# Tuning a nanobody against an OmpR/PhoB-type domain

Our target is an OmpR/PhoB-type domain-containing protein from Micromonosporaceae.

Here is its sequence: MPTVTLTVTLSGPDAQVSADRLVQAISEVEHGSAHGTPVTTPVVIDTASRRVLLGGRPVRFTRREYDLLLFLTSHPGAAFTRLQLLREVWGHEFSGERTVDVHVRRVRVKLGVHGDAISTVHGFGYRLEPSNSLSLLRHLPN

And here is the starting nanobody, numbered sequentially rather than by an antibody scheme: EVQLVESGGGVVQPGGSLRLSCVASRITLSSPGMAWYRQTPGNQRDWLATIMKSGSLYYADSVKGRFTVSRDNAKNTVYLQMNSLRPEDTALYYCRDLGYSYWGQGTLVTVSS

This is the structural model for those sequences.
């Protein structure tokens, strides 16, 4: 069985972020992309810096917009009621449910063509559709 | 890297029970939680249940009252207790660390008479 060894040297202030992206890409070639689905990650959520990147460019998200996006992308395909989203994203339930609707709309707008990945589940709440359009970049704890 | 290993699948009759396990190779204190999914051929993975770092529990309507998710942090293990199994529960079952965009290998559950 032939073996291939790759050595990659990454430097600079974002070296760990770049390393995590490389590891994720390799994993997707071996596991995710092996399901016959092309992997395209035009939206990246970088939890170390709390940034959302569209095509490599940062897009400004407020705290709640970021937290909402992060929660939904952590649960692809899972539907949550507005009340559940208030509890998990806002940490309380005293804001009105319309607050969730307003933030979903703002997030959809900021995601542009990728905003349709957040779908409305009629009579229930919201879901992130399982897709290749969004990825979560997470740094390991130090 | 984090690796997830599901186990506990098998063949069971309708009405039966199974307990699935998901062992993570590394616990991270920053992990927001773990979830269970299942998949039948030709379909997307369906979300079933989530246990948040906080301990909050969420279930899909199709499994509420029949499935229970739990966690043993000392063993780096999350469980899915499945009761009152039905033929439509036949699927490949996956666990997922909510902090990462990758899947475990899956464990097959077959419910047939």
């Amino acid at each position: 069985m032939p073996t291939v060894t790759l050595t990659v040297t990454l430097s600079g202030p974002d070296a760990q972020v770049s390393a995590d992206r490389l590891v994720q890409a390799i994993s997707e070639v071996e596991h995710g992309s092996a399901h016959g689905t092309p992997v395209t990650t035009p939206v990246v959520i970088d939890t170390a810096s709390r940034r959302v990147l569209l095509g490599g460019r940062p897009v400004r998200f407020t705290r709640r917009e970021y937290d909402l996006l992060l929660f939904l992308t952590s649960h692809p395909g899972a539907a949550f009621t507005r009340l559940q989203l208030l509890r998990e994203v806002w940490g309380h339930e005293f804001s009105g449910e319309r607050t969730v609707d307003v933030h979903v709309r703002r997030v959809r707008v900021k995601l542009g063509v990728h905003g349709d990945a957040i779908s409305t589940v009629h009579g229930f709440g919201y879901r992130l559709e399982p897709s290749n359009s969004l990825s979560l970049l997470r740094h390991l704890p130090n | 890297e984090v690796q997830l290993v599901e186990s506990g699948g098998g063949v069971v009759q309708p009405g039966g029970s199974l307990r699935l396990s998901c062992v993570a190779s590394r616990i991270t204190l920053s992990s927001p939680g773990m979830a269970w999914y299942r998949q039948t051929p030709g379909n997307q993975r369906d979300w079933l249940a989530t246990i948040m770092k906080s301990g909050s529990l969420y279930y899909a309507d199709s499994v509420k009252g029949r499935f229970t998710v739990s966690r043993d942090n000392a063993k780096n293990t999350v469980y899915l207790q499945m009761n009152s199994l039905r033929p439509e529960d036949t699927a490949l079952y996956y666990c997922r660390d909510l902090g990462y965009s990758y899947w475990g290998q899956g464990t097959l559950v077959t419910v047939s008479s």

Nobody has measured binding here; every structure and outcome is a computed prediction.

## Step 1: S56R/G99Q

We begin with the binder's Ser56 in CDR2 and Gly99 in CDR3, which only graze the target's Glu88 and Arg138, respectively. Modelled in complex with the target, the S56R/G99Q variant is seemingly a much stronger binder, and it becomes our baseline.

Arg56 forms a salt bridge with target Glu88 and rests against target Arg87, despite their like charges. Gln99 makes a backbone hydrogen bond to target Arg138. The salt bridge is a tempting explanation, but either substitution could be responsible.

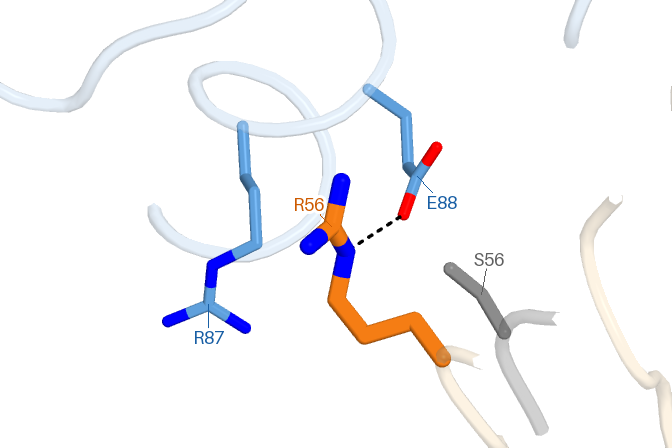
S56R is shown beside target Arg87 and Glu88, with the old side chain gray, the new one orange and the target's residues blue. In every panel, a dashed line is a polar contact in that particular model; the text follows the consensus of the predictions, so the two can differ.

## Step 2: L98F/Y102S

In CDR3, Leu98 lies against target Ser74 and His75 and makes a backbone hydrogen bond to target Arg138, while binder Tyr102 has no lasting contact. In silico, L98F/Y102S should lower affinity sharply, so we keep the baseline.

Phe98 retains the packing but loses the hydrogen bond, and binder Ser101 gains one to the backbone of target Leu136. Perhaps the ring is too bulky here, or Tyr102 helps support its own loop.

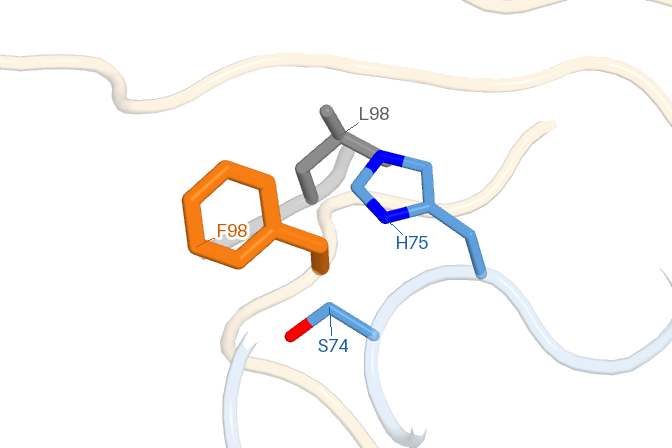
L98F appears with target Ser74 and His75.

## Step 3: R56T/L98P

Now Leu98 changes together with the binder's Arg56, the partner of target Glu88. R56T/L98P is likely a setback for predicted binding, and we leave it behind.

Thr56 hardly reaches Glu88, while Pro98 keeps target Ser74 and Arg138 but lets go of His75. The nanobody shifts, trading several contacts elsewhere. Losing the salt bridge is a plausible cause, though proline may contribute.

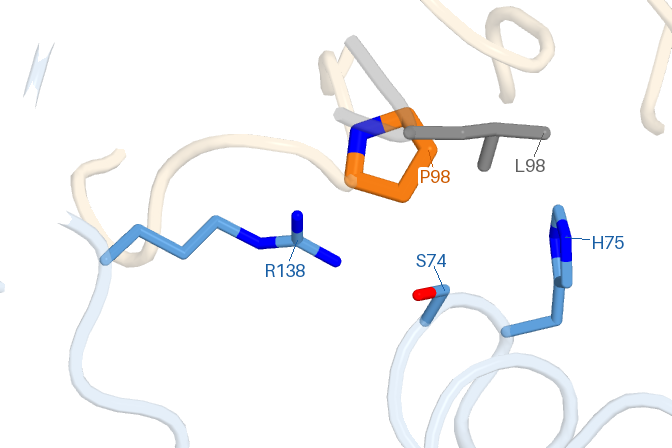
L98P appears with target Ser74, His75 and Arg138.

## Step 4: R56K/L98I

Here the same binder positions, facing target Glu88 and His75, get lysine and isoleucine. Applied to the baseline, R56K/L98I is predicted to strongly disfavor binding, and we drop it.

The nanobody can no longer be placed reliably, so there are no new contacts to read. Charge and hydrophobicity are preserved, which suggests that shape matters in at least one position.

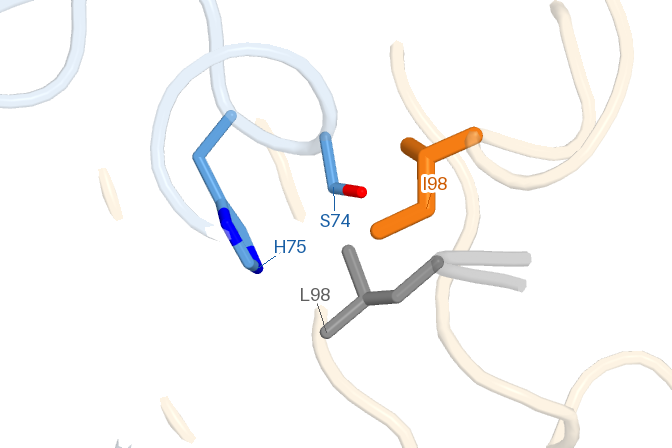
L98I is drawn beside target Ser74 and His75.

## Step 5: Y58W/Y102W

Tyr58, in CDR2, sits against target Phe80, Gln84 and Glu88, and hydrogen-bonds to that glutamate. Binder Tyr102 has no stable partner. Y58W/Y102W is worth a look, because it severely impairs modelled binding.

No dependable complex emerges, and the baseline stands. Tryptophan is larger and lacks the hydroxyl, so it may fit poorly at position 58.

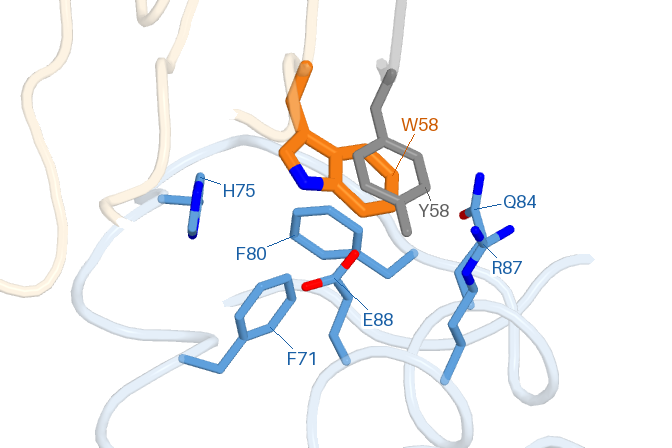
Y58W is shown among target residues including Phe80, Gln84 and Glu88.

## Step 6: T50P/S101T

Thr50, in CDR2, touches target His75, and Ser101, in CDR3, brushes target Leu136 and Arg138. The modelled T50P/S101T variant is seemingly a far weaker binder, so we set it aside.

Its position on the target is uncertain. Proline removes a backbone hydrogen-bond donor and could distort the strand leading into CDR2.

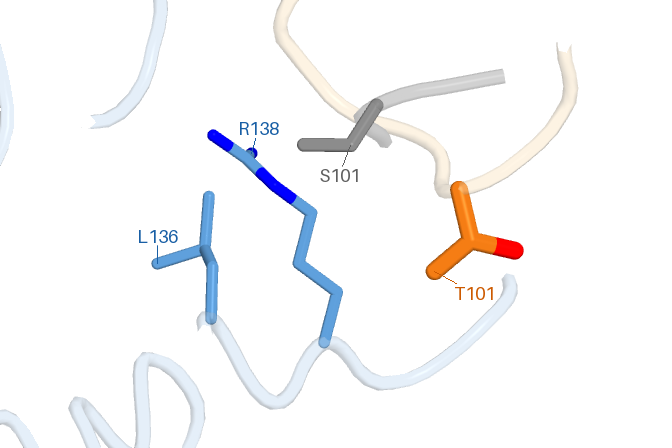
S101T is overlaid on the baseline pose, near target Leu136 and Arg138.

## Step 7: T50L/Y58P

This pair replaces binder Thr50, next to target His75, and binder Tyr58, next to target Phe80, Gln84 and Glu88. In silico, T50L/Y58P should greatly lower affinity, and neither substitution stays.

The prediction settles on no clear arrangement. Proline takes away both the aromatic ring and its hydroxyl, and leucine may add crowding.

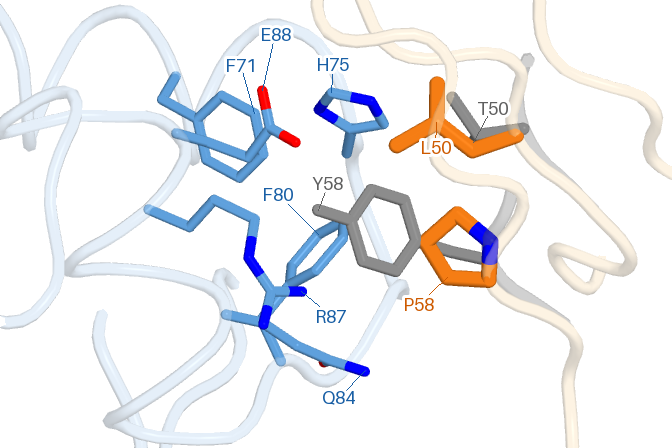
Y58P and T50L are overlaid on the baseline pose, near target His75, Phe80, Gln84 and Glu88.

## Step 8: Y58W/L98I

We now combine substitutions at binder Tyr58, against target Phe80 and Glu88, and binder Leu98, against target Ser74 and His75. Y58W/L98I is likely a major setback for computed binding, so the baseline holds.

The placement is again unreliable. Both substitutions have fared badly with other partners, which casts suspicion on each without isolating either.

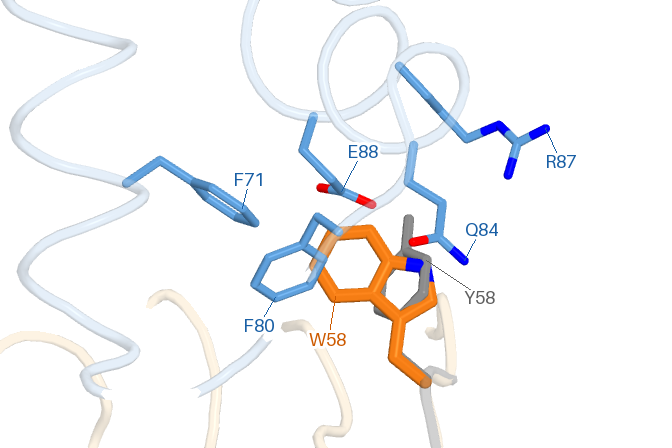
Y58W is overlaid on the baseline pose, near target Phe80, Gln84 and Glu88.

## Step 9: T50V/R56K

Within CDR2, Thr50 contacts target His75 and Arg56 pairs with target Glu88. Applied to the baseline, T50V/R56K is expected to heavily disfavor binding, and we discard it.

We have no trustworthy contacts to explain this. Lysine may be a poor stand-in for arginine's broad, flat guanidinium group, or the threonine hydroxyl may matter.

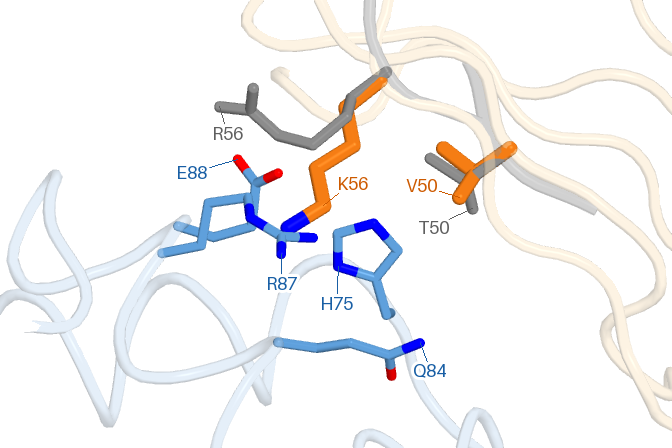
R56K and T50V are overlaid on the baseline pose, near target His75, Gln84, Arg87 and Glu88.

## Step 10: M52W/Y100H

Met52, in CDR2, nestles against target Phe71 and Glu88, while Tyr100, in CDR3, leans on target Leu140. M52W/Y100H deserves a look, because it badly impairs predicted binding.

The binding mode is unresolved, and we keep the baseline. A rigid indole may not fit where flexible methionine does.

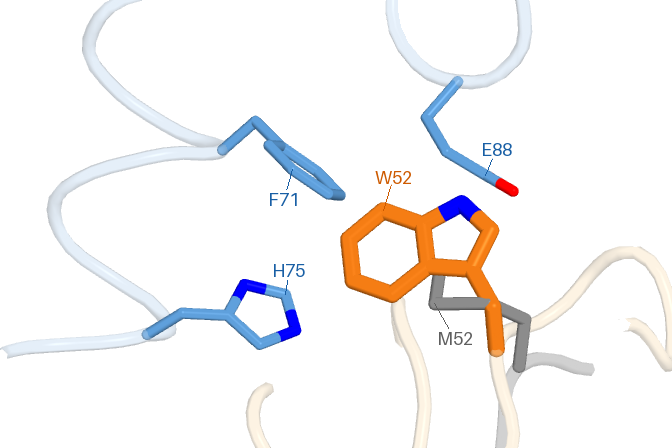
M52W is overlaid on the baseline pose, near target Phe71, His75 and Glu88.

## Step 11: Y58T/Y100I

Next come the binder's Tyr58, hydrogen-bonded to target Glu88, and its Tyr100, resting on target Leu140. In the modelled complex, Y58T/Y100I is seemingly a much weaker binder and goes no further.

No convincing orientation appears. Threonine is probably too short to cover the surface that Tyr58 spans.

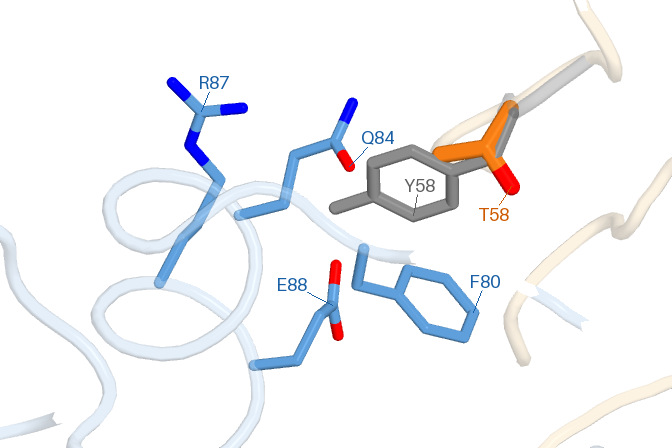
Y58T is overlaid on the baseline pose, near target Phe80, Gln84, Arg87 and Glu88.

## Step 12: L98T/Y100P

Both substitutions fall in CDR3, where Leu98 meets target Ser74, His75 and Arg138, and Tyr100 meets target Leu140. In silico, L98T/Y100P should raise affinity, and it joins S56R/G99Q in the baseline.

Thr98 keeps the packing but gives up the hydrogen bond to Arg138, against which Pro100 now rests. Binder Gln99 gains packing and a hydrogen bond with target Ser74, and binder Met52 reaches target His75. Meanwhile, binder Gln44 and Thr50 release target Pro130 and His75, respectively. A smaller residue and a stiffer backbone may together seat CDR3 better.

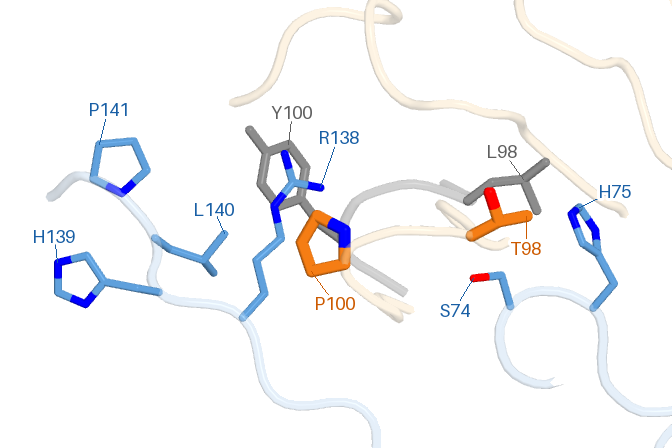
L98T and Y100P appear with target residues including Ser74, His75, Arg138 and Leu140.

## Step 13: Y58S/P100Q

The binder's Pro100 lies against target Arg138, and its Tyr58 still covers target Phe80, Gln84 and Glu88. Y58S/P100Q is likely a large setback for predicted binding, so we don't adopt it.

The complex is too uncertain to interpret. Losing the aromatic ring, loosening CDR3, or both could be to blame.

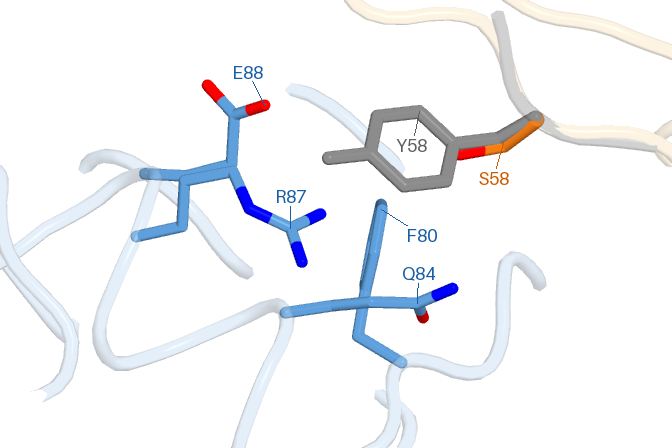
Y58S is overlaid on the baseline pose, near target Phe80, Gln84, Arg87 and Glu88.

## Step 14: P32N/S101G

Neither Pro32 in CDR1 nor Ser101 in CDR3 consistently touches the target at this point. Applied to the baseline, P32N/S101G is predicted to favor binding, and we carry both forward.

The new residues make no lasting contact either, and binder Gln99 loses its packing against target Ser74. The contacts don't explain this gain; altered loop flexibility is one guess.

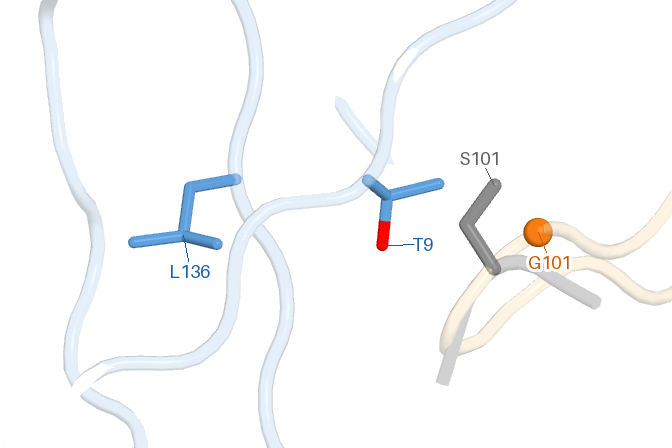
S101G is drawn with target Thr9 and Leu136.

## Step 15: M52V/R96N

Binder Met52 now touches target Phe71, His75, Phe80 and Glu88. Arg96, in CDR3, hydrogen-bonds to the backbone of target Ser74 and lies against target Pro76. M52V/R96N merits attention, because it greatly impairs computed binding, and the baseline stays.

Val52 keeps only Phe71, and Asn96 has no stable partner. The nanobody shifts, bringing its Thr50 against target His75 and its Thr98 against target Ser74. Both replacements probably lack the necessary reach.

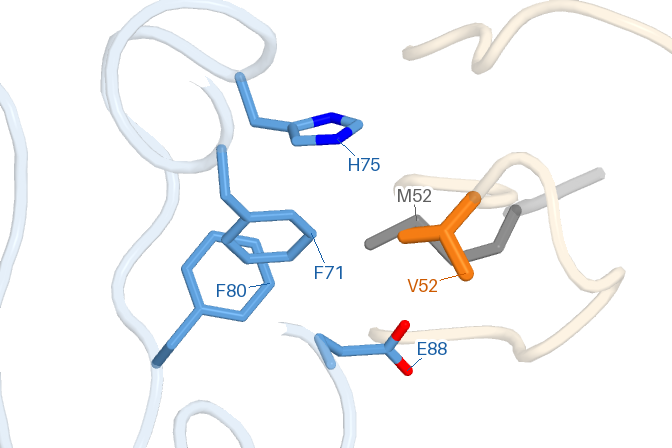
M52V appears with target Phe71, His75, Phe80 and Glu88.

## What this target wants

The best design overall comes from step 14 and carries P32N/S56R/L98T/G99Q/Y100P/S101G. It is predicted to bind far better than the start, with a confidently modelled interface.

Here is its sequence: EVQLVESGGGVVQPGGSLRLSCVASRITLSSNGMAWYRQTPGNQRDWLATIMKSGRLYYADSVKGRFTVSRDNAKNTVYLQMNSLRPEDTALYYCRDTQPGYWGQGTLVTVSS

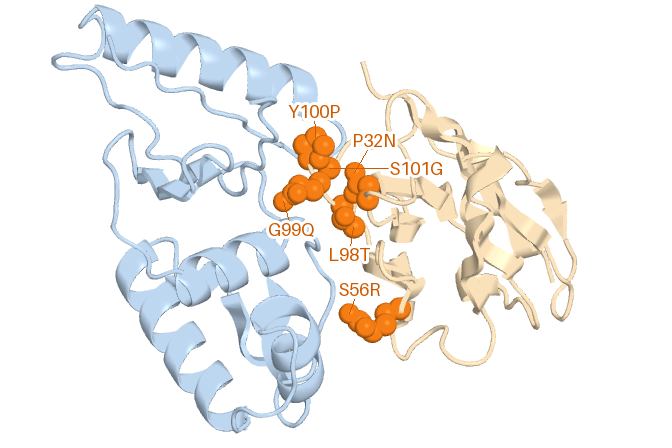
The whole complex shows the target in pale blue and the binder in pale orange, with side chains that differ from the start as orange spheres.

In CDR2, the predictions favor arginine at 56 to pair with target Glu88, tyrosine at 58 to cover target Phe80 and Gln84 and hydrogen-bond to Glu88, and flexible methionine at 52 against the target's aromatic patch. In the framework, the unchanged Tyr37 and Trp47 hold the target loop from Pro76 to Ala78.

In CDR3, they favor a long arginine at 96 reaching target Ser74 and Pro76, a small threonine at 98 beside target His75, and glutamine at 99, which ends up against target Leu70. Binder Pro100, Gly101 and Asn32 belong to favored pairs but may act indirectly.

The predictions argue against replacing binder Tyr58, shortening or enlarging its Met52, or trading its Arg56 even for lysine. Pairs that alter binder Thr50 or Arg96, or put phenylalanine, isoleucine or proline at 98, also fare poorly. Since every substitution comes with a partner, each single-position preference remains an inference.